Side-chain swaps in a nanobody against phosphopantetheine adenylyltransferase

The target is phosphopantetheine adenylyltransferase, a bacterial enzyme of coenzyme A biosynthesis. The site spans several helices and their neighboring loops, where hydrophobic side chains lie among charged residues and exposed backbone.

Target sequence: MKKIGVYPGTFDPPTNGHIDVALRASHFFDKLIIGIGKNPGKDTLFSPDERREMLEEIFKDHKNIEIRPFQNLLIHFVKECGAMALVRGLRAVSDFEYELQLASFNYHLDDSIETVFFMAREENLFVSSSMIREIAQFGGDVSDRVPGAVWKKLRSRFPVKK

Starting nanobody sequence: QVQLQESGGGLVQPGGSLRLSCAASGFTEWTAYTYWVRQAPEKGLEWVSVIDDRIGSAYYADSVKGRFTVSRDNAKNTLYLQMNSLKPEDAAQYYCAKSLETLNGRSKMVRGQGTQVTVSS

Predicted complex (target, then binder):
Amino acid sequence: MKKIGVYPGTFDPPTNGHIDVALRASHFFDKLIIGIGKNPGKDTLFSPDERREMLEEIFKDHKNIEIRPFQNLLIHFVKECGAMALVRGLRAVSDFEYELQLASFNYHLDDSIETVFFMAREENLFVSSSMIREIAQFGGDVSDRVPGAVWKKLRSRFPVKK
Amino acid sequence: QVQLQESGGGLVQPGGSLRLSCAASGFTEWTAYTYWVRQAPEKGLEWVSVIDDRIGSAYYADSVKGRFTVSRDNAKNTLYLQMNSLKPEDAAQYYCAKSLETLNGRSKMVRGQGTQVTVSS
């Protein structure tokens, strides 16, 4: 039976922390589906199509990783994917309480779906997409925190001040 | 209303020290992270350090590692940046920043007005 995991998120933009979690998680499944949420309650810097394009370029050589935008409830998306697991990254202790509540809620909705956590590596622990957007928006260089495909999009949107 | 106020900037000679303060007010729920960032004239914004508000673990940019230290006074709701062995390239407007978490996991950054650090040559 094929083991499928879903790694959902906004990815606005994708960061080196997201890429690290996805790659490590992909070793545990026959297929990892990266789900790009079209959450209407979040303002995003990049469109869902722009985020999909960036992630597809990043993972173009990883045949067991697939990128799918979704708009429906996460649990419905997971079922549509035929997934048995939700993959989440943890960046800090303060994220854990929130993530534990989400995992419990999802388990109550469908007890066949397990949530699996991957801890961020130290260098990615404190760098969030919101920090990346803030620094880039004000002319900062974040090329060491994001993949090249992401940096290219950020630079085209926000020139770097030397 | 959420407010951050930086203070403690000034003029210092190379090799000197300064301690910056970041006083927070108007917060009813604390975020996971507080950042120090800086911006020199005509340059882009640069992160300096970050601290986990709950456990006090701190991380630093390579350019300041070993010279700068973040600390916190919980009683005063104040974050400090101790800057030692200051260099001309450390001269900048320094800001503290906090991310604000929403119930749905949204975050945004709030920054104060900043405090100027000048290192005389």

Residues are numbered sequentially along each chain, without an antibody numbering scheme. The structures and binding outcomes are all predictions, with no experimental measurements behind them.

At the start, nanobody Y35, V50 and Y59 gather around target F126, while framework residues L45 and W47 lie against the helix carrying target M131, I135 and F138. Each design is made from the best one so far, called the template, and compared with it.

1. G105I, in CDR3, is predicted to leave binding about the same. The glycine only grazes target K42, and isoleucine finds no lasting partner, so the added hydrophobic bulk appears to go unused. The starting sequence remains the template.

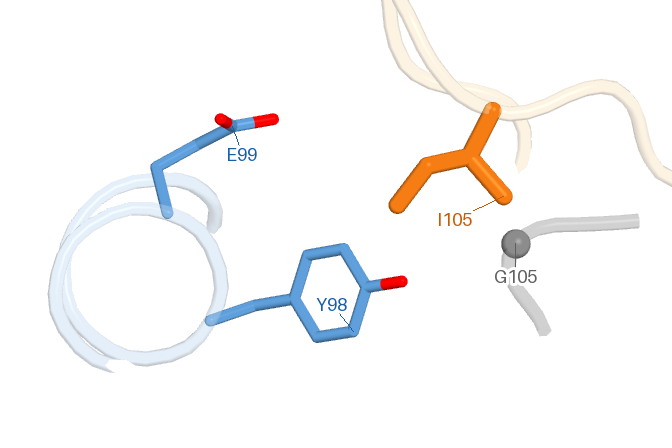
G105I is shown near target Y98 and E99, with the old side chain in gray, the new one in orange and target residues in blue. Throughout, dashed lines are the polar contacts of just the one model drawn; some don't hold up in repeat predictions, and the text doesn't count them.

2. R54V, in CDR2, makes little difference to predicted binding. Arginine rests on target S94 and forms a salt bridge with E97, whereas valine merely brushes V93 and S94. The salt bridge seems to be worth little, as is common for charge pairs that compete with water. The template keeps R54.

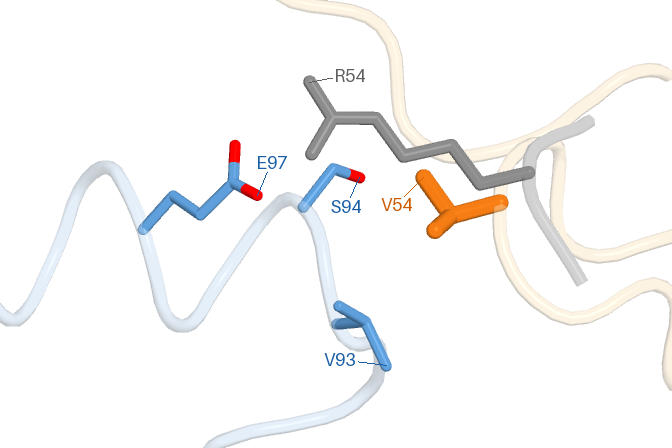
R54V is shown with target V93, S94 and E97.

3. Y35W+R54M, in CDR1 and CDR2, is predicted to weaken binding. In the template, Y35 hydrogen-bonds to the backbone of target F126 and lies against M131, while R54 pairs with target E97. The variant cannot be placed reliably, so its contacts are unknown. Tryptophan is bulkier than tyrosine and lacks its hydroxyl, and methionine has no charge, but the two effects are not separated here.

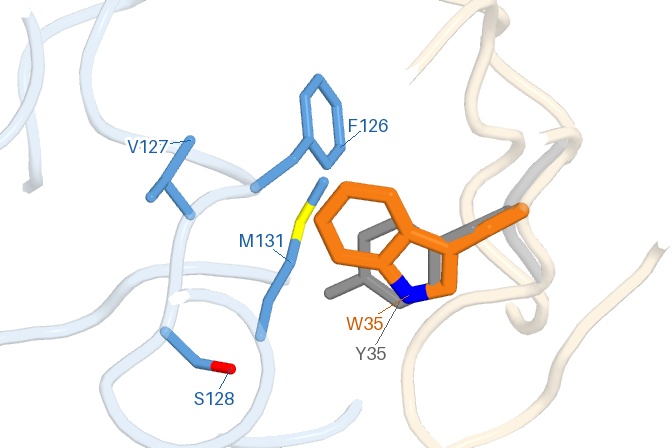
Y35W is shown with target F126, V127, S128 and M131, the variant overlaid on the template's pose.

4. The CDR2 pair V50K+R54N lowers predicted affinity. V50 normally touches the ring of target F126, and R54 reaches target S94 and E97. No dependable model of the new complex emerges. Burying a lysine beside the ring could be costly, though the asparagine may also contribute.

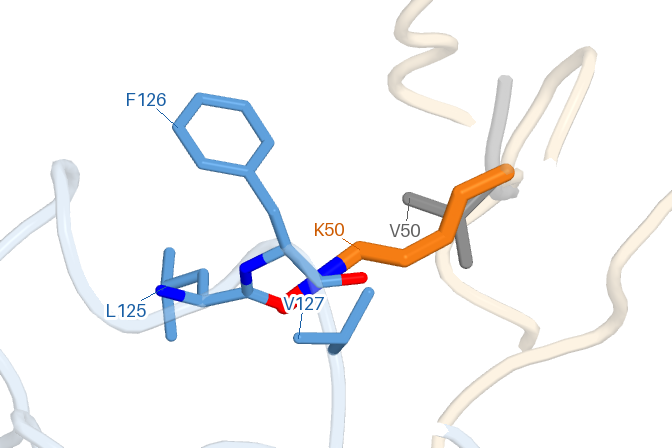
V50K is shown beside target L125, F126 and V127.

5. Y35M alone is predicted to weaken binding. The variant has no well-defined placement, but methionine cannot reproduce the tyrosine's hydrogen bond to the backbone of target F126. This single swap suggests that hydrophobic character next to target M131 is not enough, and that the ring, its hydroxyl or both matter.

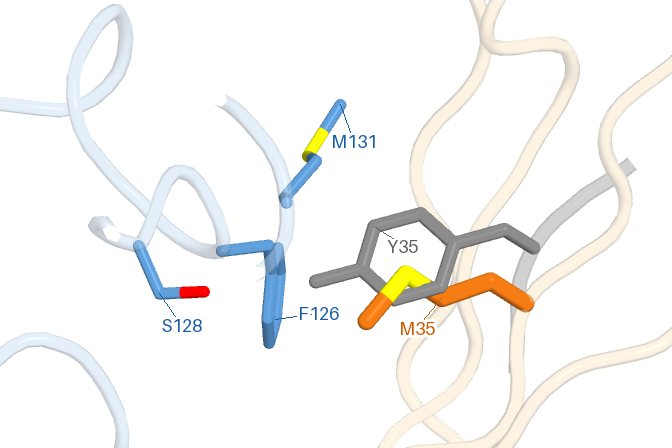
Y35M is shown with target F126, S128 and M131.

6. S107D, in CDR3, is predicted to strengthen binding. Serine makes only glancing contact with target S130 and R133. Aspartate sits against S130 and hydrogen-bonds to it, and it engages R133 through both a salt bridge and a backbone hydrogen bond. A short acidic side chain seems well matched to this neighboring hydroxyl and positive charge. The design becomes the template.

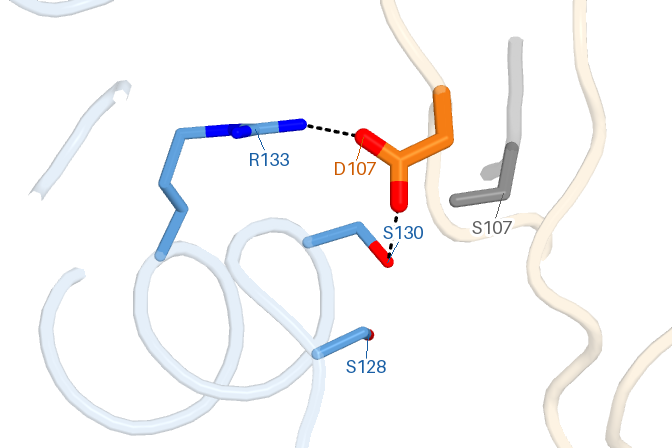
S107D is shown with target S128, S130 and R133.

7. With R54S+Y59F, both in CDR2, predicted binding falls sharply. Before the swaps, R54 contacts target S94 and E97, and Y59 leans on target F126. Afterward the binding geometry is uncertain. Serine gives up the charge and phenylalanine the hydroxyl, yet the old contacts do not explain so large a loss, particularly since R54V is tolerated. Neither swap is kept.

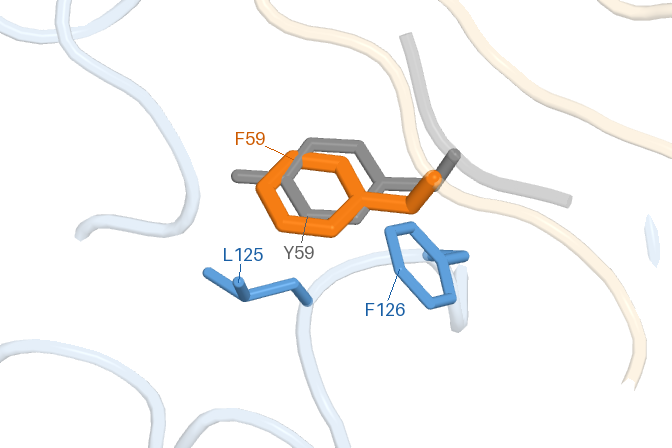
Y59F is shown next to target L125 and F126.

8. D107E leaves predicted binding essentially unchanged. Glutamate retains the negative charge but holds none of aspartate's contacts with target S130 and R133 steadily. The contacts therefore do not account for the result, although a looser attraction to R133 might. D107 stays in the template.

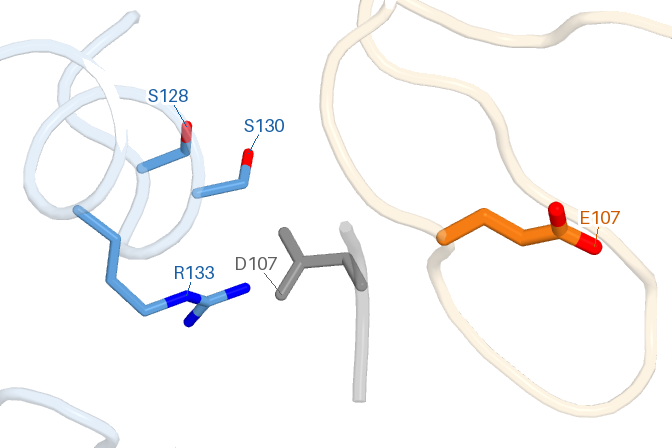
D107E is shown with target S128, S130 and R133.

9. Y35R+G105E, in CDR1 and CDR3, is predicted to weaken binding greatly. In this template, Y35 hydrogen-bonds to target S128 and the F126 backbone and touches M131, while G105 makes a backbone hydrogen bond to target K42. The variant yields no trustworthy pose. A charge beside M131 may be unfavorable, and replacing glycine may restrict the loop, so either swap could be responsible.

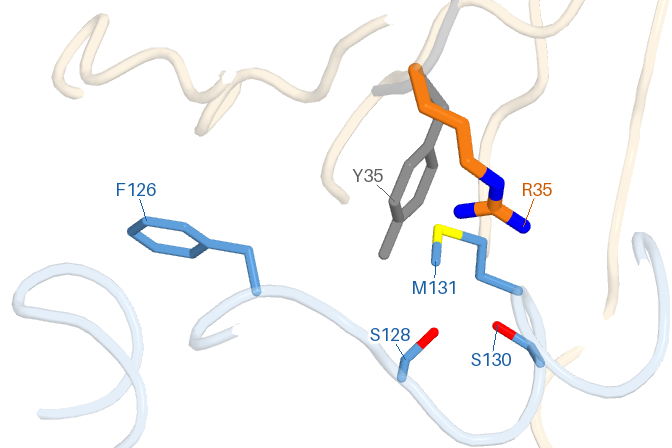
Y35R is shown with target F126, S128, S130 and M131, the variant overlaid on the template's pose.

10. Weaker binding is predicted for the adjacent CDR3 swaps R106E+D107T. R106 lies against target K42, which glutamate scarcely reaches. Threonine keeps the backbone hydrogen bond to target R133 but loses the salt bridge and the S130 contacts. Elsewhere, nanobody W30 gains contact with target Y98, and nanobody Y35 loses its bond to the target F126 backbone. The lost polar contacts plausibly outweigh the gain.

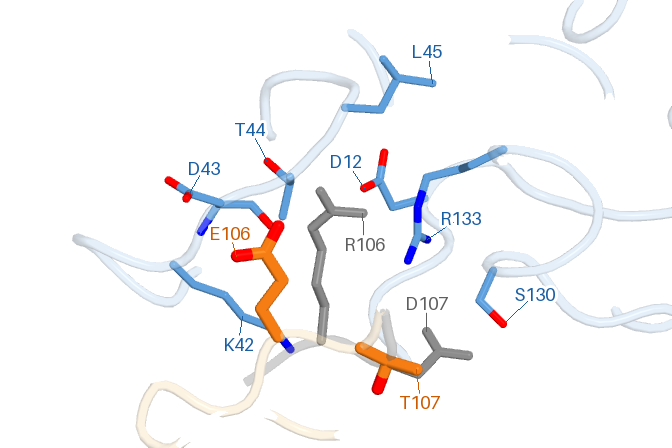
R106E+D107T is shown among target residues including K42, S130 and R133.

11. M109K, in CDR3, is predicted to weaken binding. Methionine nestles against target S130, M131 and E134, and the lysine variant cannot be positioned with confidence. Although E134 offers an opposite charge, this spot seems to prefer an uncharged side chain, perhaps because lysine would have to shed water to fit.

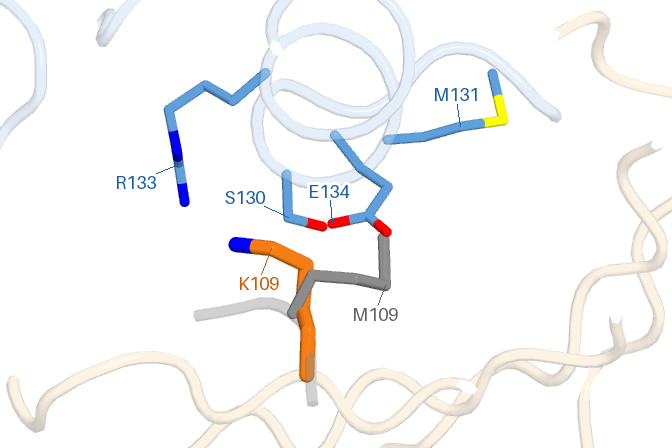
M109K is shown with target S130, M131, R133 and E134.

12. Y35A+Y59L reduces predicted affinity. Alanine loses the hydrogen bonds to target F126 and S128 and hardly reaches M131. Leucine still contacts F126, as Y59 does, and nanobody W47 gains contact with target I135. The losses at position 35 offer a likely explanation, consistent with Y35M, but a cost from Y59L cannot be excluded.

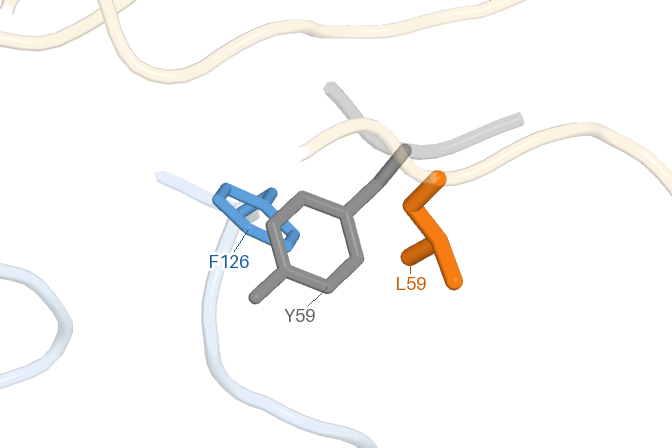
Y59L is shown beside target F126.

13. R106V, in CDR3, is predicted to strengthen binding. Arginine lies against target K42, whereas valine settles on target T10. The swap may relieve repulsion between two positive charges while supplying a compact nonpolar contact. V106 joins D107 in the template.

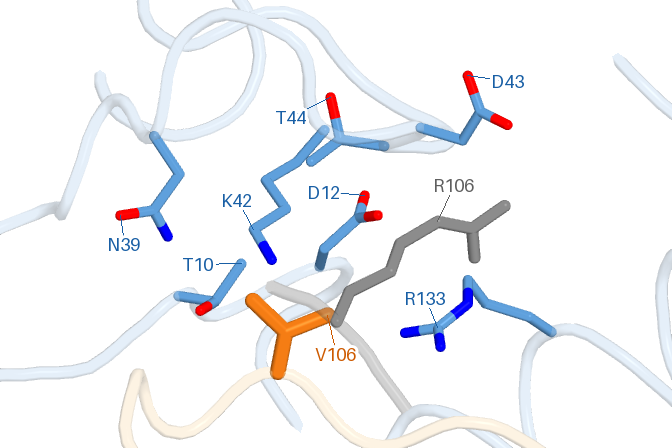
R106V is shown among target residues including T10, K42 and T44.

14. S57K, in CDR2, raises predicted affinity. Serine skims target F126, while lysine lightly touches target E122. Elsewhere, nanobody Y33 trades a hydrogen bond to target D95 for one to the R91 backbone, and nanobody E101 loses its salt bridge with R91. Nanobody W47 and Y59 gain contacts with target F126 and E122, respectively. Attraction to E122 may help, as may this wider resettling. K57 is carried forward.

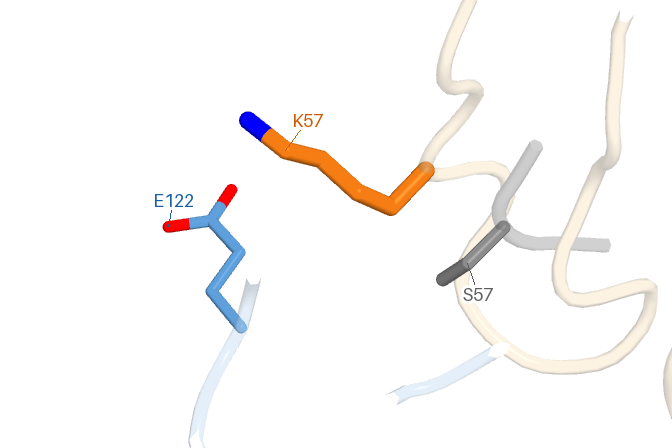
S57K is shown with target E122.

15. W30R, in CDR1, has no clear effect on predicted binding. Tryptophan lies across target E97, Y98 and Q101. Arginine instead touches target S94 and forms a salt bridge with E97, while nanobody N104 picks up contact with target K42. One set of interactions appears to offset the other, and the template is unchanged.

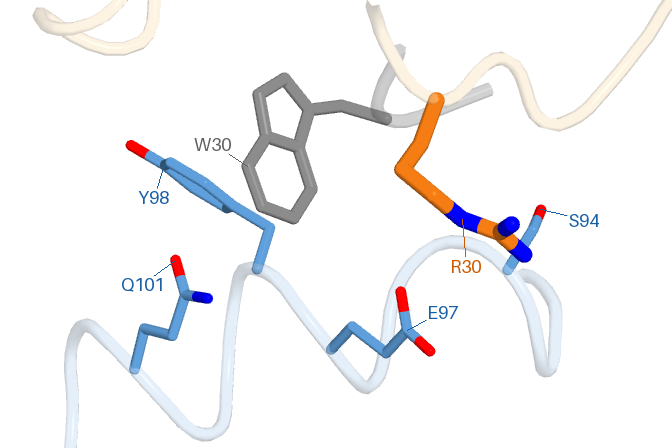
W30R is shown with target S94, E97, Y98 and Q101.

16. S99G, in CDR3, is predicted to weaken binding. Serine hydrogen-bonds to target S130, and glycine makes no stable contact. More distant interactions also disappear: nanobody W30 with target Q101, Y33 with the target R91 backbone, and Y59 with target E122. The serine may both supply a bond and help seat the nanobody, and it is retained.

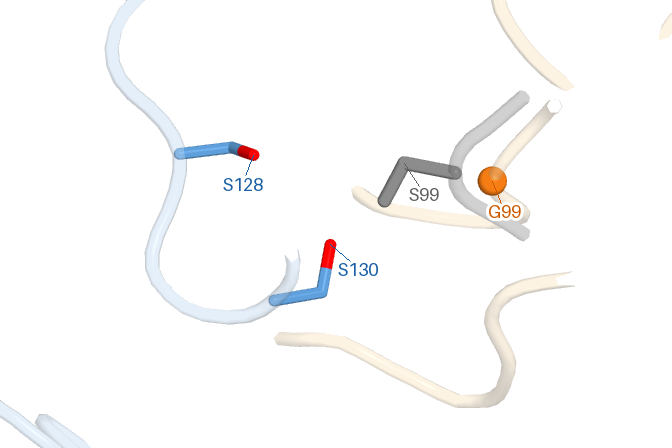
S99G is shown with target S128 and S130.

17. Much weaker binding is predicted for V50Y+K57Q, in CDR2. Tyrosine still meets target F126, as valine does, but glutamine loses lysine's light contact with target E122, and nanobody W30 parts from target Q101. These modest changes do not explain the size of the drop. Crowding at position 50 and loss of charge at 57 are both possible causes.

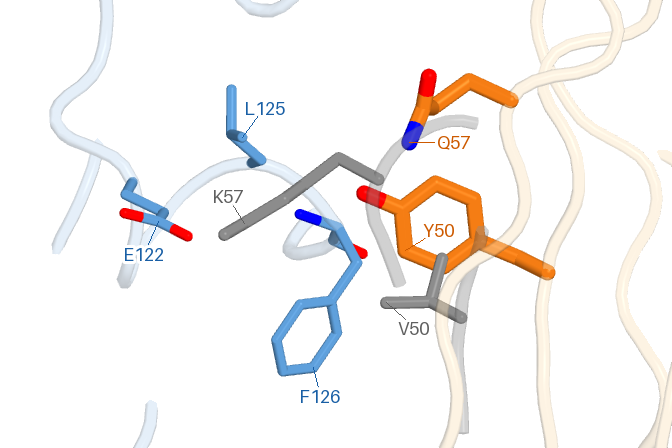
V50Y+K57Q is shown with target E122, L125 and F126.

18. W30H+V106P, in CDR1 and CDR3, is predicted to strengthen binding. Histidine keeps tryptophan's contact with target Y98 but gives up E97 and Q101. V106 has no persistent partner in the current template, whereas proline fits against target T10 and T44. Nanobody E101 regains its salt bridge with target R91, and nanobody Y59 loses contact with target L125. Proline may hold the loop in a suitable shape, but neither swap is tested alone. Both are kept.

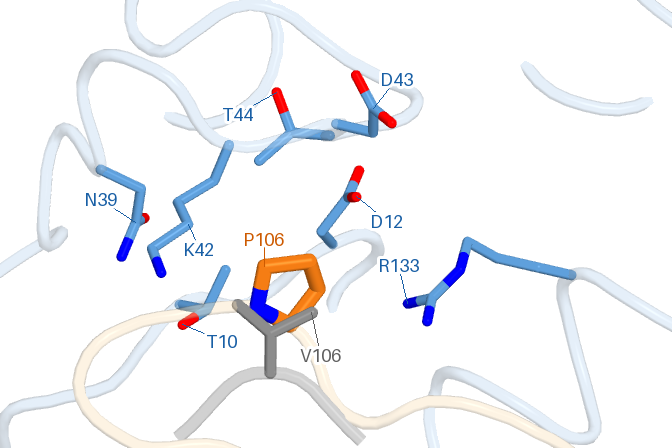
V106P is shown among target residues including T10, K42 and T44.

Design 18 is the best overall. It differs from the start by W30H+S57K+R106P+S107D and is predicted to bind far more strongly, with a confidently modelled interface.

Final nanobody sequence: QVQLQESGGGLVQPGGSLRLSCAASGFTEHTAYTYWVRQAPEKGLEWVSVIDDRIGKAYYADSVKGRFTVSRDNAKNTLYLQMNSLKPEDAAQYYCAKSLETLNGPDKMVRGQGTQVTVSS

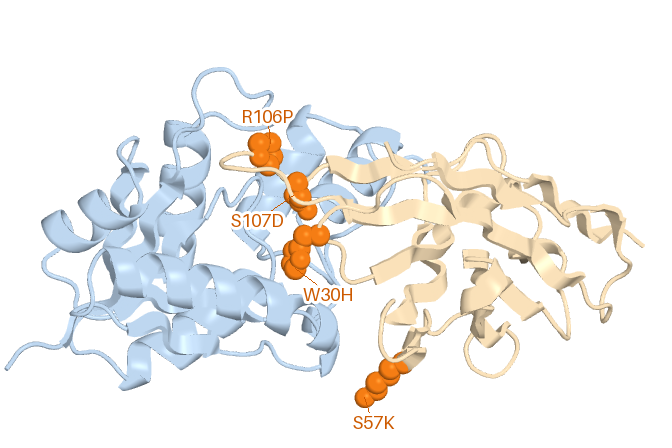
The whole final complex is shown with the target in pale blue, the nanobody in pale orange and the side chains that differ from the start as orange spheres.

The predictions favor a binder with an aromatic and hydrophobic center. Nanobody Y33, W47, V50 and Y59 surround target F126, while Y35 bonds to its backbone and joins M109 against target M131. Tyrosine at 35 and methionine at 109 each outperform a single replacement. The framework extends this surface, with L45 on target I135 and F138 and R111 paired with target E134, although no swap tests those contacts.

Around that center, the predictions favor serine at 99 for target S130, an acidic residue at 107 near target R133, and lysine at 57, which forms a salt bridge with target E122 in the final model. Position 106 does well with a compact nonpolar residue near target T10. Positions 30, 54 and 105 each tolerate a very different side chain in a single swap.

The changes to avoid are replacing Y35, putting lysine at 109 and removing the side chain at 99. Large or charged residues at 50 and replacements for Y59 also accompany weaker predicted binding, though that evidence comes only from paired swaps.